# Antibody Fv design against an archaeal RNA-binding protein

The target is an RNA-binding protein from Archaea, possibly a single domain of it.

Target sequence: MTEHELKTWPDAFKAVWEGDKRYELRKDDRGFKVGDRLDLREWDPDTEAYLGRRIVAQVVYITRAGEFPGLQEGFCIMALQHCIRFSGG

Starting Fv (heavy chain H: and light chain L:, each numbered sequentially; target residues have no prefix): VH: EVHLVESGGALVKPGGSLKLSCAASGFTFSTAVMSWVRQTPDKRLEWVATILSNGDVTYYPDSVKGQFTISRDNAKNTLYLQMSSLKSEDTAMYYCSIENLFGMVYWGQGTSVTVSS VL: DVLMTQTPLSLPVSLGDQASISCKSSQSFGPDVELIDPEWYLQKPGQSPKLLVYKGSKRASGVPDRFSGSGSGTDFTLKISRVEAEDLGTYYCFQNLFDFRAFGGGTKLEIK

Folding the sequences together gives this model.
């Protein structure tokens, strides 16, 4: 089991935080596996700074390029279940 | 319509083995997280195993680790629980369930396991 | 492993009463964690458990608004504002902590 730290832009982060978004579409460049955890960290690309919040979620299923015609090569979609939300104080 | 049907429960002597099955329909089984939960005679619920979609990632509480083995056959839409070295405390109704984004929304009706001399 | 301590074990009520059930997790993630998302289940006699509340406070589909979940840190509460006959049964809190899951010991809601 590996935990992957991922910078997550504020709008996408909010969607996961509120439960509206339960997947991550990312470059398949970290060796993501079912059972791994994502540490999604709210990060502002304009200030290049972390905003303090983070979400830890479990990867329960992965669709990889080649499994589905609409998924661009080099990318994967990860289904997420169970999130623990950290406000950072 | 989601259906989960457990089978294989029986009366077994202590030290015996038993394999439970859960036949699934009405959803995409191969993408689902599946669990076994047992209910002992005193009505306590105990989680006993979870298996992720690909069958390679499994979790157990310490109380049954090394004693129970969860597995799945995605081609047959079937979940299994292999139980060995059974003890009287393993007497329970065994349910299979789907863990989805909202929790364990779907449960089977259960299959009864009794471990008695 | 994580323990979920649920109180009371038995809760006798009259129909129309408010009921309150408490659950405490032995797992803490430290002072900066806002949420550990418990679930609440109801099991009526002769039936499988049914999900009532997930993510601590969100009601499952078809669950009436007289059910409310709340809590913070390790302490969680399920309230029923006006108990109806269909609410009788045994309530369980539940927590999923990735590689471990735990139910509370149960609370039997029954008529006085």
């Amino acid at each position: 089991m590996t935990e992957h730290e991922l910078k997550t832009w504020p709008d996408a982060f909010k969607a996961v935080w509120e439960g509206d978004k339960r997947y991550e579409l990312r470059k398949d460049d970290r060796g993501f596996k079912v059972g791994d955890r994502l540490d999604l960290r709210e990060w502002d690309p304009d200030t290049e700074a972390y905003l303090g919040r983070r979400i830890v979620a479990q990867v329960v299923y992965i669709t990889r390029a080649g499994e589905f015609p609409g998924l661009q090569e080099g990318f994967c979609i990860m289904a997420l279940q169970h999130c623990i939300r950290f406000s950072g104080g | 319509e989601v259906h989960l049907v457990e089978s294989g429960g029986a009366l077994v002597k202590p030290g015996g083995s038993l394999k439970l099955s859960c036949a699934a329909s009405g959803f995409t089984f191969s993408t689902a997280v599946m669990s076994w939960v047992r209910q002992t005679p005193d009505k306590r619920l105990e989680w006993v195993a979870t298996i992720l979609s690909n069958g390679d990632v499994t979790y157990y509480p310490d109380s049954v680790k090394g004693q129970f083995t969860i597995s799945r056959d995605n081609a047959k839409n079937t979940l299994y629980l292999q139980m060995s070295s059974l003890k009287s405390e393993d007497t329970a109704m065994y349910y299979c369930s789907i863990e989805n984004l909202f929790g364990m929304v779907y449960w089977g009706q259960g299959t009864s396991v009794t471990v008695s001399s | 492993d994580v323990l979920m301590t649920q109180t009371p074990l038995s809760l006798p009520v009259s129909l129309g009463d408010q009921a309150s059930i408490s659950c405490k997790s032995s797992q803490s993630f430290g002072p900066d964690v806002e949420l550990i998302d418990p679930e609440w289940y109801l099991q009526k006699p002769g039936q499988s458990p049914k999900l009532l509340v997930y993510k601590g406070s969100k009601r499952a589909s078809g669950v009436p608004d007289r059910f409310s979940g709340s809590g913070s840190g390790t302490d969680f509460t399920l309230k029923i504002s006006r108990v109806e006959a269909e609410d009788l049964g045994t309530y369980y809190c539940f927590q999923n902590l990735f590689d471990f899951r735990a139910f509370g010991g149960g609370t039997k809601l029954e008529i006085k």

All structures here are computer-generated, and every binding effect is predicted from them rather than measured.

## 1. H:V57P/L:E34N

H:Val57 in CDR-H2 packs against the target's Gly35, while L:Glu34 in CDR-L1 only grazes Arg85. This mutant is predicted to bind far less tightly than the starting design.

No reliable bound structure emerges. Proline may distort CDR-H2, and asparagine removes a negative charge near Arg85, but the effects cannot be separated.

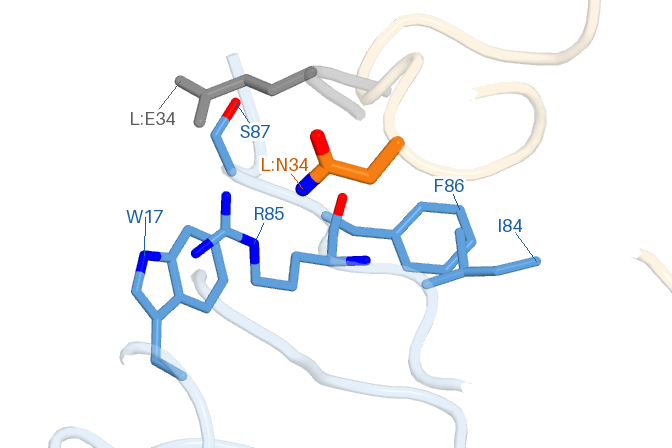
L:E34N overlaid on the earlier pose near Arg85, Phe86 and Ser87, with the old side chain gray, the new one orange and target residues blue. Dashes in these pictures mark polar contacts in a single prediction; some don't hold up in repeat predictions, and the text doesn't count them.

## 2. H:N54L/H:L101I

H:Asn54 rests against Val34, and H:Leu101 in CDR-H3 against Arg22 and Gln81. In the model, the binder with these swaps falls far short of the starting design.

Both new side chains keep the same partners. H:Glu99 loses its backbone hydrogen bond to Gln81, while L:Asp32 and L:Glu34 gain backbone pairing with Ser87 and Arg85. These contacts do not readily explain so large a drop.

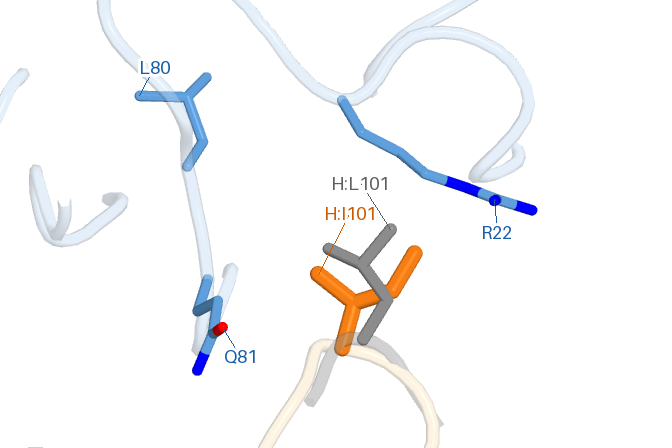
H:L101I beside Arg22, Leu80 and Gln81.

## 3. H:L101F/L:D32Y

H:Leu101 lies against Arg22 and Gln81, and L:Asp32 just reaches Phe86 and Gly89. Per the model, these swaps probably impair recognition severely, so the starting design stays.

The mutant cannot be placed with confidence. Either aromatic ring may be too bulky. Both replacements for H:Leu101 fare poorly, though neither is tested alone.

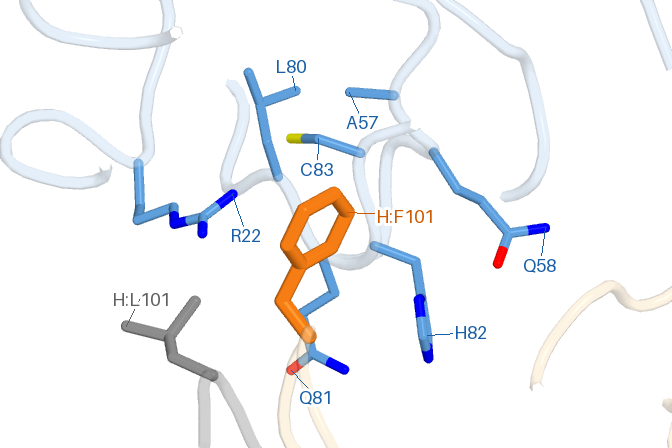
H:L101F overlaid on the earlier pose near Arg22, Gln81 and His82.

## 4. L:N96R/L:F98M

In CDR-L3, L:Asn96 packs against and hydrogen-bonds to His82. L:Phe98 covers Arg37, Val56, Ala57, Gln58, His82 and Ile84. Predicted affinity goes up, and this mutant becomes the best design so far.

L:Arg96 packs against His82 without the hydrogen bond, and L:Met98 keeps the ring's partners except Ile84. L:Asp32 and L:Glu34 pair with the backbone of Ser87 and Arg85, while H:Glu99 loses its bond to Gln81 and L:Leu35 leaves Arg85. The backbone pairing may help, but mutant 2 has it too, so it cannot be sufficient.

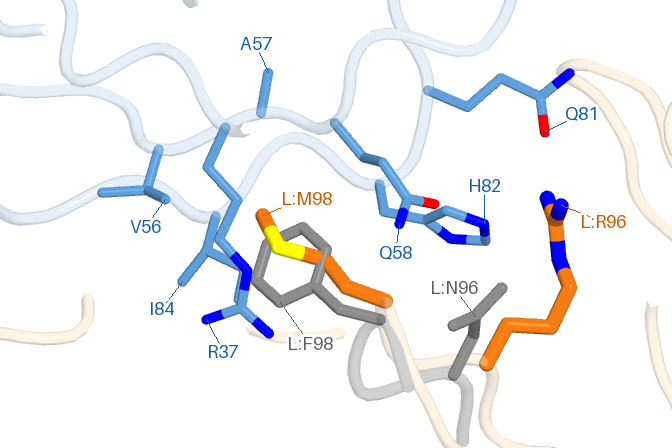
L:N96R/L:F98M with Arg37, Gln58, His82 and Ile84.

## 5. H:S53R/H:Y59R

H:Ser53 hydrogen-bonds to the backbone of Val60, and H:Tyr59 to Gln58. This mutant should bind far less tightly than the best design so far.

Its binding mode is unresolved. Long, charged arginines probably cannot reproduce the close hydrogen bonds that the hydroxyl-bearing residues make to this target strand.

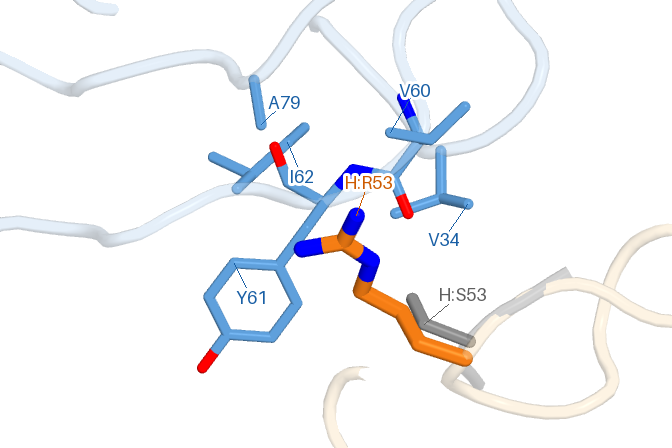
H:S53R overlaid on the earlier pose near Val60, Tyr61 and Ile62.

## 6. H:S53T/L:M98F

H:Ser53 bonds to the Val60 backbone, and L:Met98 lies across Arg37, Val56, Ala57, Gln58 and His82. This mutant is predicted to bind more tightly than the best design so far, and replaces it.

H:Thr53 keeps the hydrogen bond and adds packing against Tyr61, plausibly through its extra methyl group. The restored L:Phe98 contacts Arg37, Gln58, His82 and Ile84, and makes a backbone hydrogen bond to His82. Either swap could account for the gain.

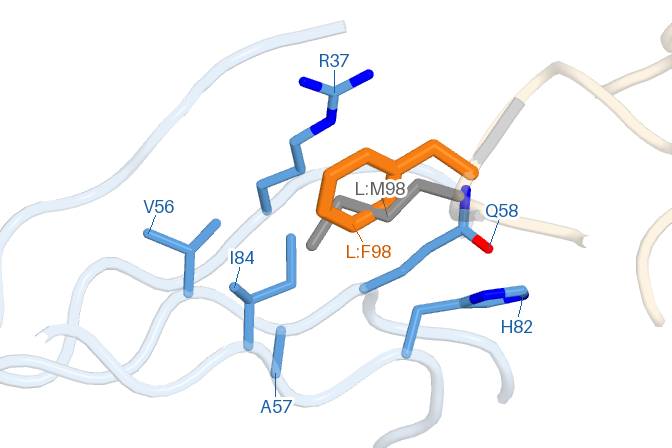
L:M98F among Arg37, Gln58, His82 and Ile84.

## 7. L:F98Q

L:Phe98 sits against Arg37, Gln58, His82 and Ile84. The binder with glutamine here is expected to badly underperform the best design so far.

No dependable complex is found. Methionine, of similar length, is accommodated in mutant 4, which suggests that this patch needs a nonpolar side chain.

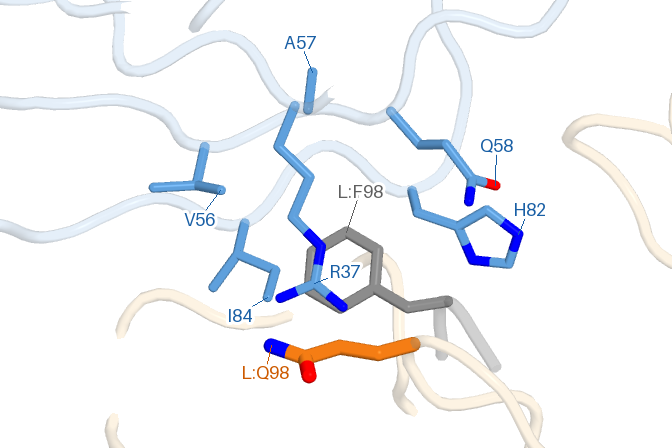
L:F98Q overlaid on the earlier pose near Arg37, Gln58, His82 and Ile84.

## 8. H:T53Y/L:D32S

H:Thr53 bonds to the Val60 backbone and touches Tyr61, while L:Asp32 pairs backbone to backbone with Ser87. The model indicates that these swaps probably do major harm to recognition, and they are dropped.

The pose is uncertain. Serine could in principle keep the backbone pairing, whereas tyrosine, like arginine before it, may be too large for H:53. Neither swap is isolated.

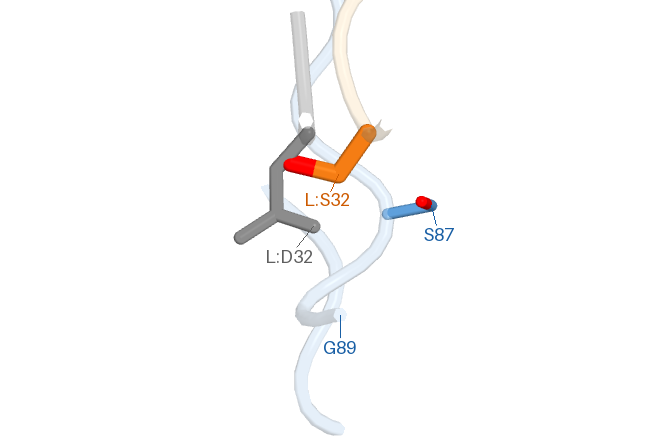
L:D32S beside Ser87 and Gly89.

## 9. H:L52F/L:E34Q

H:Leu52 packs against Val34. L:Glu34 now engages Arg85 through backbone pairing, packing and a salt bridge. Predicted affinity is sharply down from the best design so far.

The model settles on no convincing arrangement. Glutamine cannot form the salt bridge, and phenylalanine may crowd Val34. Both mutants that neutralize L:Glu34 do poorly, but each carries another swap.

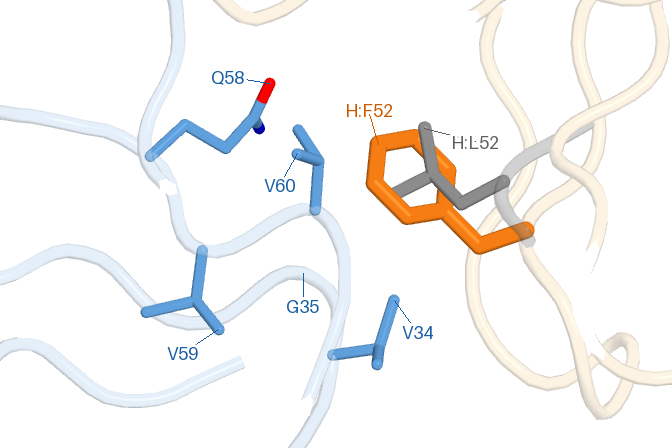
H:L52F near Val34, Gly35 and Val60.

## 10. L:F98R

The ring of L:Phe98 contacts Arg37, Gln58, His82 and Ile84. The arginine mutant should bind much more weakly than the best design so far.

Again there is no trustworthy pose. A positive charge near Arg37 could be repelled, but neutral glutamine also does badly, so lost nonpolar packing is the likelier shared cause.

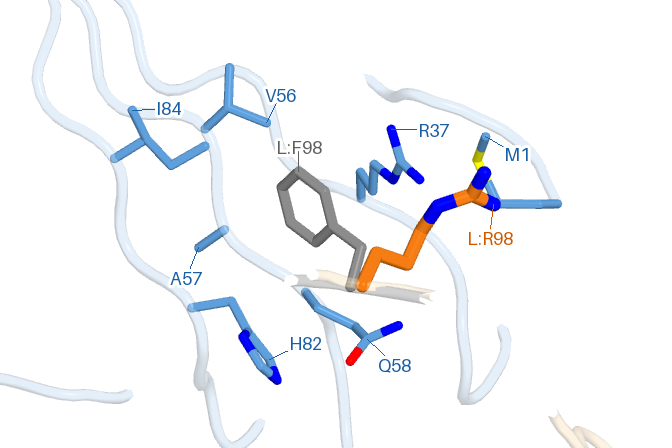
L:F98R overlaid on the earlier pose near Arg37, Gln58 and His82.

## 11. H:V57S

H:Val57 now only brushes Val34 and Gly35. This mutant is predicted to bind about as tightly as the best design so far, which stays in place.

H:Ser57 hydrogen-bonds to the Val34 backbone, L:Phe98 adds packing against Val56 and Ala57, and L:Asp99 forms a salt bridge with Arg37. The extra contacts bring no clear gain, perhaps because exposed polar groups are about as well satisfied by water.

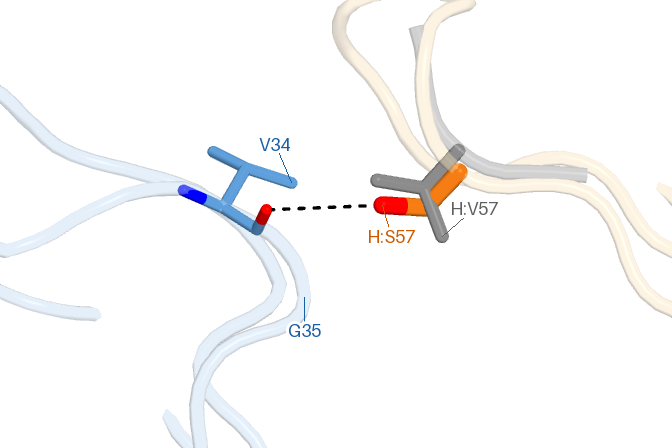
H:V57S beside Val34 and Gly35.

## 12. L:D37E

L:Asp37 in CDR-L1 has no persistent contact with the target. The binder with glutamate here is computed to outbind the best design so far, and is carried forward.

L:Glu37 makes no lasting target contact either, so the contacts do not explain the gain. An indirect effect on loop shape is possible.

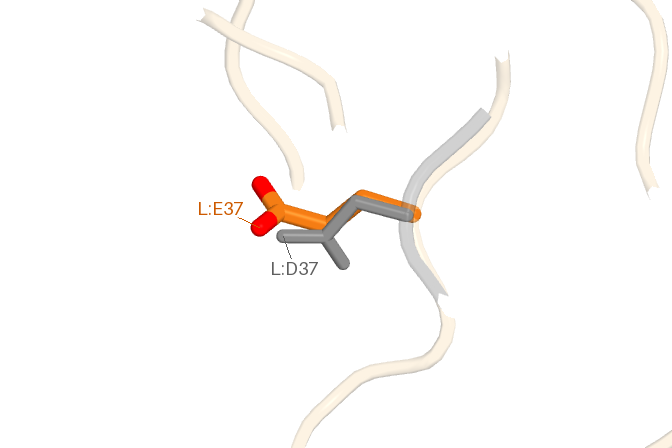
L:D37E, with no target residue close enough to be drawn.

## 13. L:L97I

L:Leu97 in CDR-L3 packs against Ile84. Per the model, this swap probably impairs recognition relative to the best design so far, so leucine stays.

L:Ile97 only skims His82 and Ile84, although L:Phe98 picks up Ala57. Branching closer to the backbone seems to keep isoleucine from reaching Ile84 as well as leucine does.

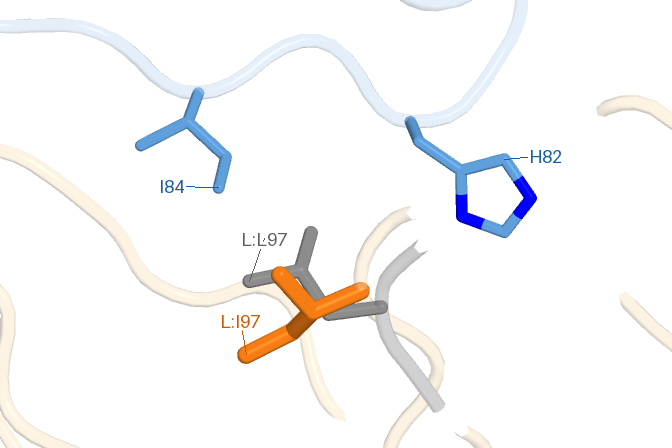
L:L97I beside His82 and Ile84.

## 14. L:P38V/L:R96I

L:Pro38 has no regular target contact, and L:Arg96 packs against His82. Predicted affinity is down from the best design so far, and the mutant is set aside.

L:Val38 stays off the target, and L:Ile96 still touches His82. H:Glu99 gains packing and a hydrogen bond with His82, and L:Asp99 a salt bridge with Arg37. However, L:Ile36 leaves Ile84, and L:Phe98 loses both Gln58 and its backbone bond to His82. Either swap may have shifted the light-chain loops.

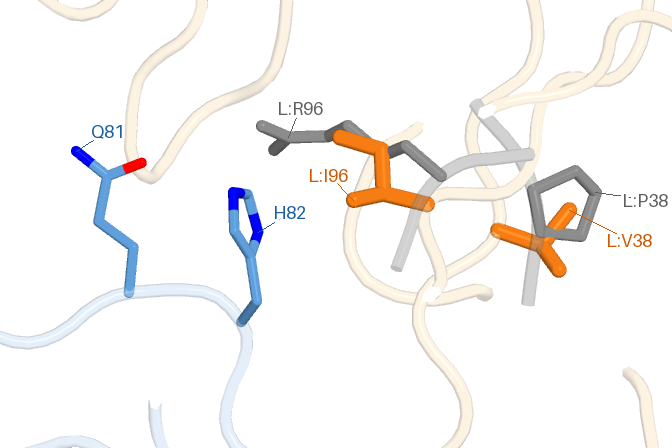
L:P38V/L:R96I with Gln81 and His82.

## 15. H:E99D/L:R96I

H:Glu99 lightly touches Gln81 and His82, and L:Arg96 lies against His82. This mutant should bind far less tightly than the best design so far.

Both replacements keep those contacts. H:Val57 gains packing with Gly35, L:Phe98 with Ala57, and L:Asp99 bridges to Arg37, but the L:Glu34 salt bridge to Arg85 disappears. As in mutant 14, L:Ile36 leaves Ile84 and L:Phe98 loses its backbone bond. That recurrence suggests, without proving, that L:Arg96 helps position these loops.

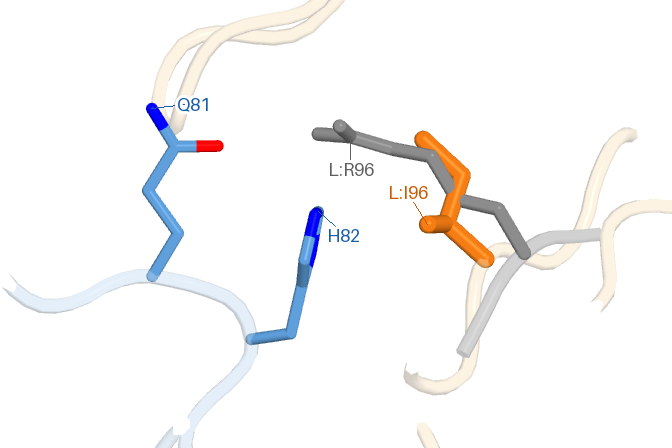
L:R96I beside Gln81 and His82.

## Final design

The best design overall is mutant 12, which differs from the start by H:S53T/L:D37E/L:N96R. It has a confidently modelled interface and is predicted to bind far better than the starting Fv.

Final sequence: VH: EVHLVESGGALVKPGGSLKLSCAASGFTFSTAVMSWVRQTPDKRLEWVATILTNGDVTYYPDSVKGQFTISRDNAKNTLYLQMSSLKSEDTAMYYCSIENLFGMVYWGQGTSVTVSS VL: DVLMTQTPLSLPVSLGDQASISCKSSQSFGPDVELIEPEWYLQKPGQSPKLLVYKGSKRASGVPDRFSGSGSGTDFTLKISRVEAEDLGTYYCFQRLFDFRAFGGGTKLEIK

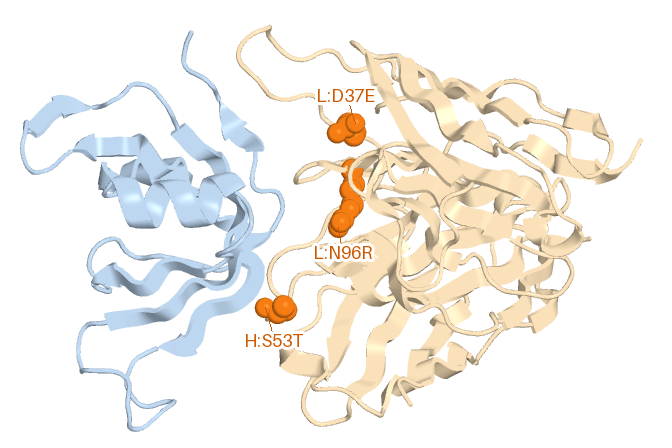
The whole final complex, with the target pale blue, the binder pale orange and side chains that differ from the start as orange spheres.

## What the predictions favor

On the light chain, the predictions favor a large nonpolar residue at L:98, with phenylalanine covering Arg37, Gln58 and His82. Leucine at L:97 packs against Ile84, and arginine at L:96 against His82. CDR-L1 pairs with the backbone of Arg85 and Ser87, with an acidic L:34 facing Arg85 and nonpolar L:Val33 and L:Ile36 meeting Phe86 and Ile84. Glutamate is preferred to aspartate at L:37, for reasons that remain unclear.

On the heavy chain, they favor a small hydroxyl residue at H:53, with threonine bonding to the Val60 backbone and touching Tyr61. The best design also retains H:Leu52 and H:Asn54 against Val34, H:Tyr59 bonded to Gln58, and H:Leu101 against Arg22 and Gln81. H:57 accepts valine or serine.

The clearest swaps to avoid are glutamine or arginine at L:98 and isoleucine at L:97. Paired swaps give weaker evidence against bulky replacements at H:52, H:53, H:101 and L:32, proline at H:57, a neutral L:34 and isoleucine at L:96.